The target is a DUF6894 domain-containing protein from Aureimonas, possibly a single domain of it.

Target sequence: MRYYFNQIKGDGVVLDHEGSEHPDLAAALTEAVDAAREIMAVAVRSGWDISHEAFEVLDETHQVLARVPFSTVLSQREPSTKL

Starting nanobody, numbered sequentially along its chain: QVQLVESGGGPVEAGGSLRLSCAASGRDFSSYDMAWFRQAPGKEREFLSVLFYDGTASSIADSVKGRFTMSRDPAKITVYLQMNGLKPEDTAVYYCAAQSADSILVFGNPENYDDWGQGTQVTVSS

All structures and effects on binding described here are computed estimates, and none has been tested by experiment.

What happens when S103E/G108R puts opposite charges into the nanobody's CDR3 loop?

Result: The pair is expected to help. The starting design has no reliable modeled position on the target, whereas this one settles into place. Binder R108 hydrogen-bonds to target Q63, and binder E103 grazes target R67, P69 and T72. An acid may suit the neighborhood of the positive R67, but the two replacements cannot be credited separately. This design becomes the current lead.

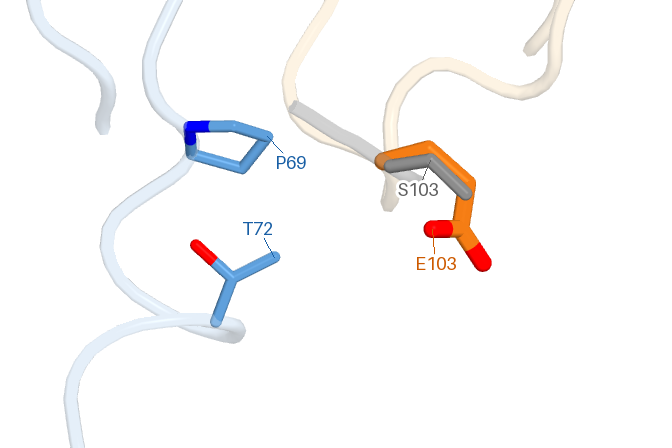
S103E beside target P69 and T72, with the old side chain in gray, the new one in orange and target residues in blue. Throughout, dashed lines are the polar contacts of just the one model drawn; the text follows the consensus of the predictions, so the two can differ.

How does the design fare with I104T, a smaller, more polar side chain in CDR3?

Result: It is predicted to diminish binding. In the current lead, binder I104 rests against target V68, and with threonine the model can no longer place the nanobody with confidence. Threonine keeps the branched shape but offers less hydrocarbon, which probably makes it a poorer partner for valine.

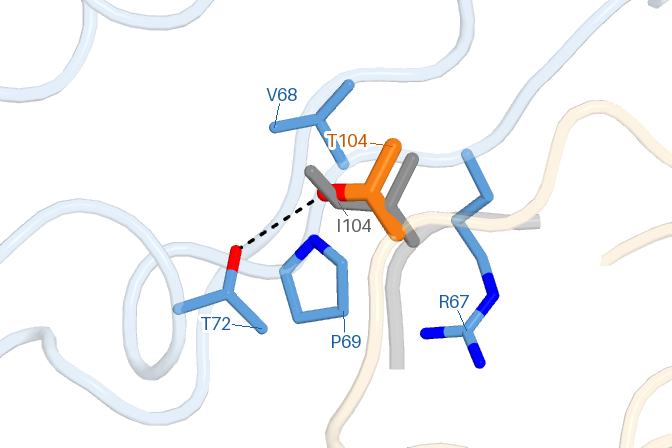
I104T with target R67, V68, P69 and T72.

What does removing the neighboring CDR3 side chain with L105G do?

Result: A large boost in binding is predicted. Leucine and glycine both make a main-chain hydrogen bond with the backbone of target R67, but the surroundings shift. Binder Y53 now lies against R67, and binder S59 hydrogen-bonds to target Q63. Binder F52, A101 and V106 give up contacts with target E56, R67 and L25, respectively. Glycine's small size and flexibility may let the loops seat better. L105G joins the current lead.

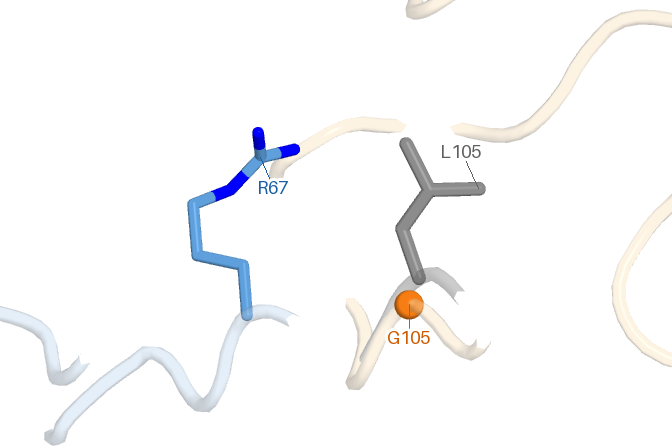
L105G next to target R67.

What is the effect of S59D, which places an acid in CDR2?

Result: This is expected to hurt badly. Binder S59 hydrogen-bonds to target Q63, while aspartate finds no lasting partner. Serine's hydroxyl can donate or accept a hydrogen bond. A carboxylate only accepts and is costly to remove from water, so it may be unable to play the same role.

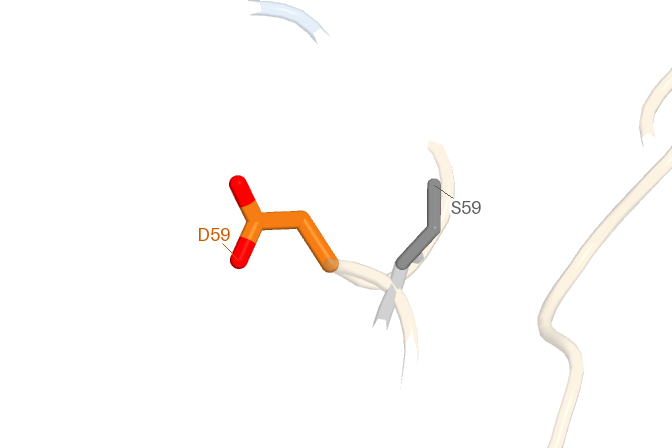
S59D, with the old binder laid onto the new pose and no target residue near enough to be drawn.

How does S58V/R108N, with one replacement in CDR2 and one in CDR3, compare with the current lead?

Result: Predicted binding falls sharply. Binder S58 had brushed target Q63 and V64, and binder R108 had hydrogen-bonded to Q63. Neither new residue keeps a stable contact. Asparagine may be too short to reach, and valine removes a hydroxyl near a polar partner, but either change could be responsible.

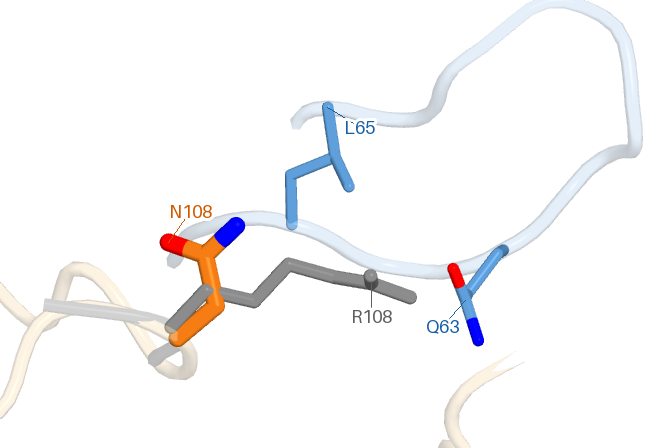
R108N near target Q63 and L65.

What follows from reversing a CDR3 charge with E103K?

Result: The reversal is predicted to diminish binding greatly. Binder E103 only skims target R67, P69 and T72, yet with lysine the complex loses its well-defined arrangement. Repulsion from R67 is a plausible contributor, since charges act on each other without close contact.

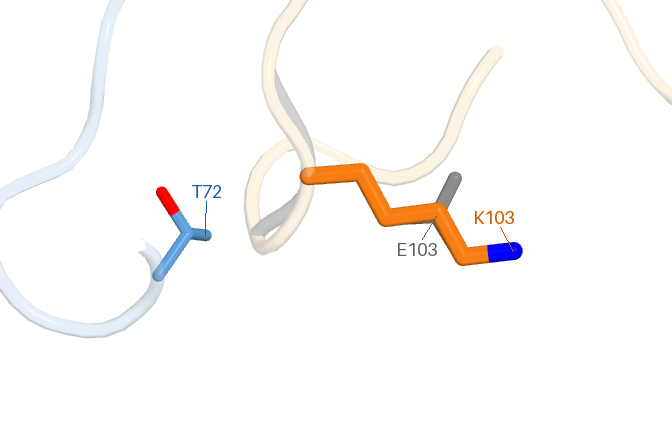
E103K near target T72.

What about F107W/N109D, which enlarges an aromatic ring in CDR3 and adds an acid nearby?

Result: Together they are expected to hurt a great deal. Binder F107 lies across target V64, L65, A66 and R67, and its main chain hydrogen-bonds with that of L65. Binder N109 has no regular partner. After the replacements, no dependable placement remains. Tryptophan may be too large for the phenylalanine's site, though the added charge could also matter.

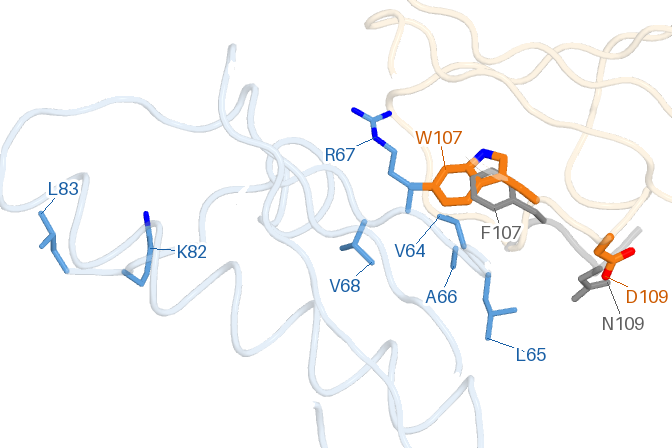
F107W/N109D with target residues V64 through V68, K82 and L83.

How does F107P, a proline at the same CDR3 position, perform?

Result: A steep drop in binding is predicted. Of the surface that phenylalanine covered, proline touches only target L65, and the backbone hydrogen bond disappears. Proline has neither a broad aromatic face nor an amide hydrogen, which probably makes it ill-suited to pairing with a target strand. Around target R67, binder F52 gains packing and binder D54 gains a salt bridge, but binder D33 loses its own.

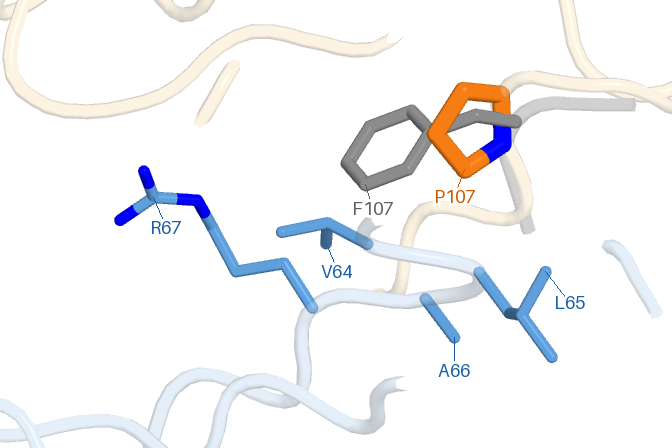
F107P alongside target V64, L65, A66 and R67.

What if CDR3 takes an uncharged, hydrophobic residue through E103V?

Result: This is expected to hurt severely. The light contacts of binder E103 with target R67, P69 and T72 give way to an uncertain placement of the whole nanobody. Valine is neutral, so repulsion cannot be the common explanation for it and lysine. Both remove the glutamate, suggesting that its charge or its influence on loop shape matters more than its sparse contacts imply.

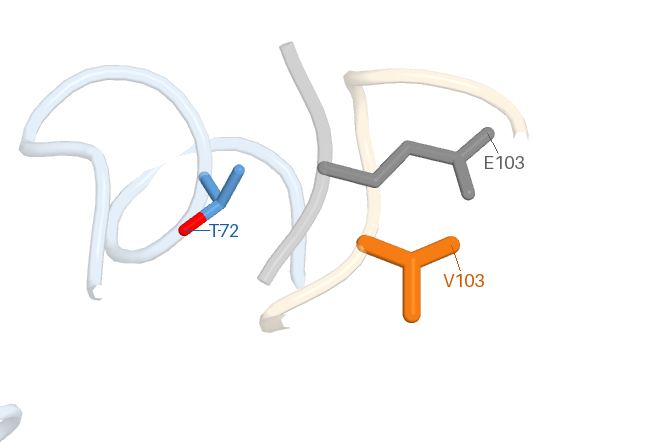
E103V near target T72.

What comes of Y53L, which trades an aromatic side chain in CDR2 for an aliphatic one?

Result: The trade is predicted to diminish binding substantially. Binder Y53 rests on target R67, whereas leucine makes no persistent contact, and the hydrogen bond from binder R108 to target Q63 also goes. Aromatic rings pair well with arginine's flat, charged end, an interaction that leucine probably cannot replace.

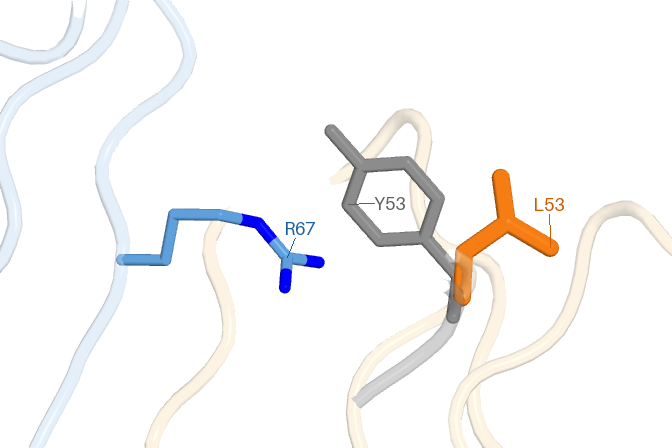
Y53L beside target R67.

How does a large aromatic side chain, I104W, fare in CDR3?

Result: It is expected to hurt considerably. Isoleucine's packing against target V68 is replaced by a complex that cannot be modeled reliably. With both the smaller threonine and the larger tryptophan disfavored, the position seems to need a hydrophobic side chain of about isoleucine's size.

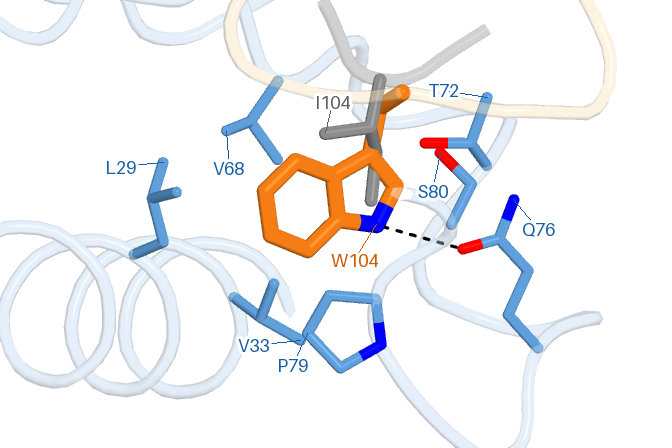
I104W among target L29, V33, V68, T72, Q76, P79 and S80.

What does F52M do by exchanging a rigid ring in CDR2 for a flexible chain?

Result: It is predicted to boost binding strongly. Both residues lie against target V64, but methionine may let CDR2 settle closer, since binder T56 now packs against target I8 and hydrogen-bonds to target E56. There are apparent costs: binder D54 approaches the similarly charged E56, binder I104 leaves target V68, and binder R108 loses its bond to target Q63. The gain comes despite these, and F52M is carried into the current lead.

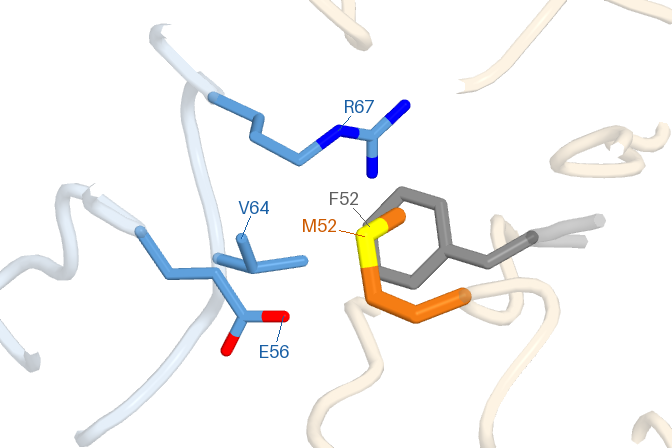
F52M with target E56, V64 and R67.

What happens with D102Y/G105D, which removes one CDR3 acid and introduces another?

Result: The pair is expected to hurt markedly. Binder D102 had grazed target P69, S71 and T72, and tyrosine grazes only T72. Binder D105 keeps the backbone bond to target R67 and adds a salt bridge with it, while binder I104 shifts from target T72 to V68. A new salt bridge therefore does not guarantee a better design. Losing either glycine's compactness or the D102 acid may outweigh it.

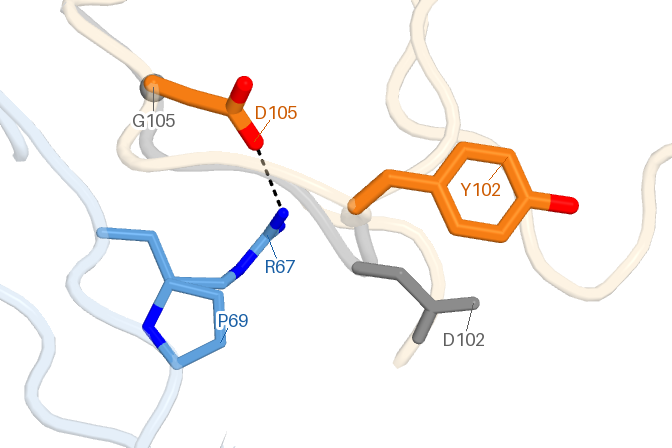
D102Y/G105D near target R67 and P69.

Where does S30D/S58T, altering CDR1 and CDR2, leave the design?

Result: Predicted binding is essentially unchanged. Binder position 30 has no consistent contact as serine or aspartate. At binder position 58, serine and threonine both hydrogen-bond to target V64 from main chain to main chain, which may explain why an extra methyl group is tolerated. The current lead stays as it is.

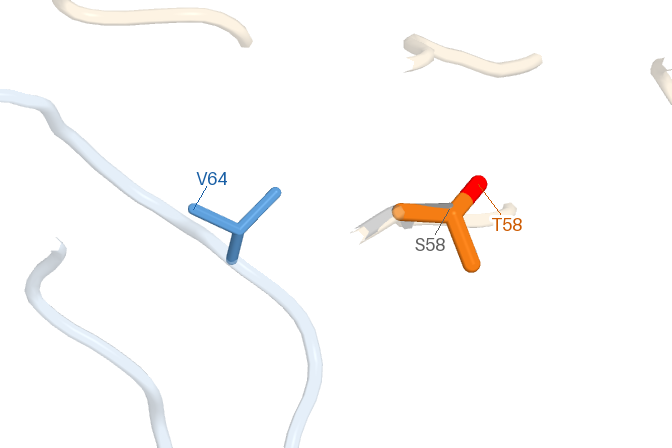
S58T beside target V64.

What is the effect of S31R/M52F, which adds a positive charge to CDR1 and restores the CDR2 phenylalanine?

Result: This combination is predicted to diminish binding. Binder position 31 stays clear of the target with either residue. Binder F52 still touches target V64, but binder T56 loses its contacts with target I8 and E56, and binder D54 moves away from E56. This reverses the CDR2 changes seen with F52M and supports a preference for methionine, although R31 may also contribute.

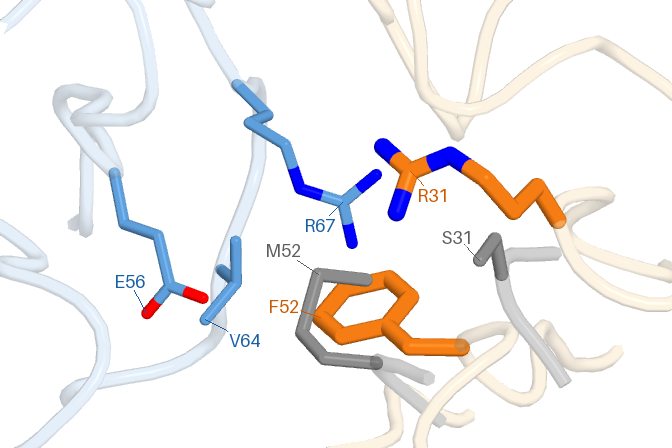
S31R/M52F with target E56, V64 and R67.

How does D54Y/T56I, a pair of bulkier, less polar CDR2 residues, compare?

Result: It is expected to hurt heavily. Binder Y54 turns an acid-to-acid approach into a hydrogen bond with target E56, which looks attractive by itself. However, binder I56 keeps neither threonine's packing on target I8 nor its bond to E56, and binder S59 stops packing against target Q63. The missing hydroxyl at binder position 56 may be the cause, but tyrosine could also displace the loop.

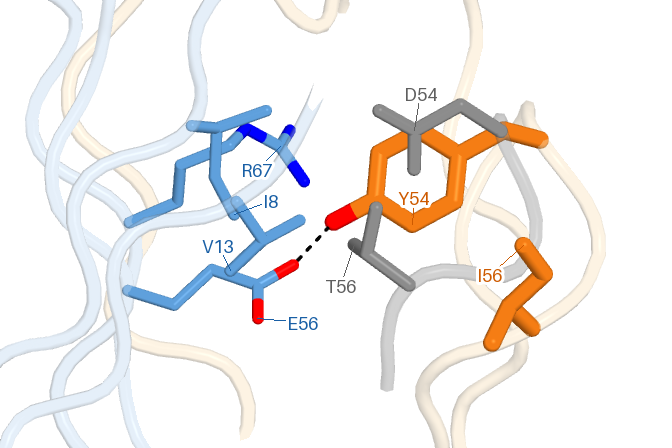
D54Y/T56I with target I8, V13, E56 and R67.

What does G105M, a long, flexible side chain in CDR3, bring?

Result: Binding is predicted to diminish. The backbone bond to target R67 survives, but binder T56 loses its packing on target I8, and binder S59 loses its hydrogen bond to target Q63. That bond was also absent with leucine at this position, suggesting that a bulky side chain here disturbs the seating of CDR2.

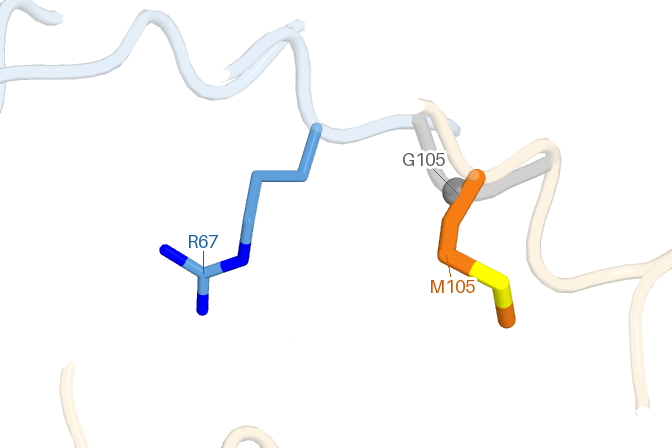
G105M next to target R67.

What happens when S58H places an imidazole ring in CDR2?

Result: It is expected neither to help nor to hurt appreciably. Histidine preserves the main-chain bond with target V64, although neighboring binder S59 no longer packs against target Q63. As with threonine, a polar substitute seems acceptable where the backbone makes the contact. The current lead keeps S58.

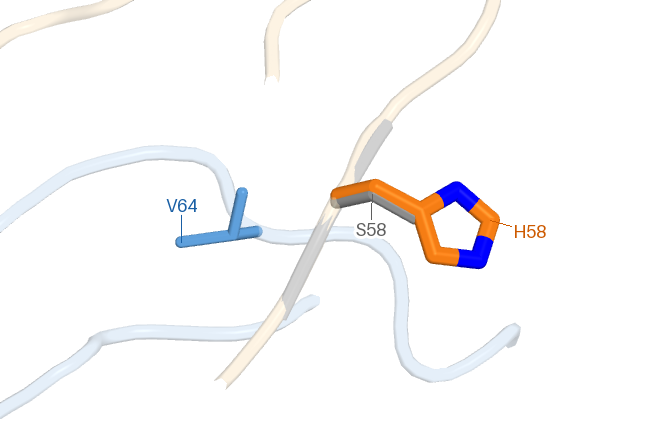
S58H beside target V64.

The best design overall carries F52M/S103E/L105G/G108R. It is predicted to bind far better than the start, and its interface is modeled with confidence.

Final sequence: QVQLVESGGGPVEAGGSLRLSCAASGRDFSSYDMAWFRQAPGKEREFLSVLMYDGTASSIADSVKGRFTMSRDPAKITVYLQMNGLKPEDTAVYYCAAQSADEIGVFRNPENYDDWGQGTQVTVSS

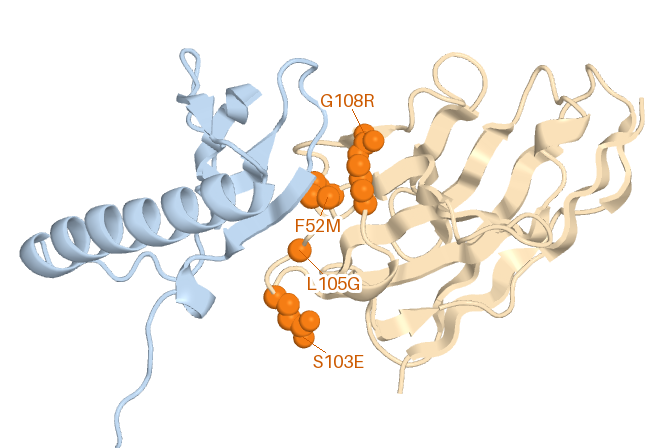
The whole final complex, with the target in pale blue, the binder in pale orange and side chains that differ from the start as orange spheres.

The predictions favor a binder that follows the target's backbone from the loop at Q63 and V64 into the strand holding L65 to R67. Binder S58, F107 and G105 make main-chain hydrogen bonds with target V64, L65 and R67, respectively. The backbones of binder A101 and framework residue I60 add bonds to target R67 and Q63, and binder D33 in CDR1 forms a salt bridge with R67.

In the binder's CDR3, the models prefer phenylalanine at 107 to cover target V64 through R67, glycine at 105, and a medium hydrophobe at 104, where isoleucine finally rests on target T72. Glutamate is favored at 103 despite its lack of firm contacts. In CDR2, they favor flexible methionine at 52, which joins binder A57 against target V64, and small hydroxyl-bearing residues at 56, toward target I8 and E56, and at 59, toward target Q63. Tyrosine at 53 beat leucine when tested, though it is not among the final contacts. Position 58 accepts threonine or histidine.

The predictions argue against proline at binder position 107, bulk at 105, tryptophan or threonine at 104, lysine or valine at 103, and aspartate at 59. They also disfavor designs that gain a local salt bridge or hydrogen bond while unsettling the neighboring contacts.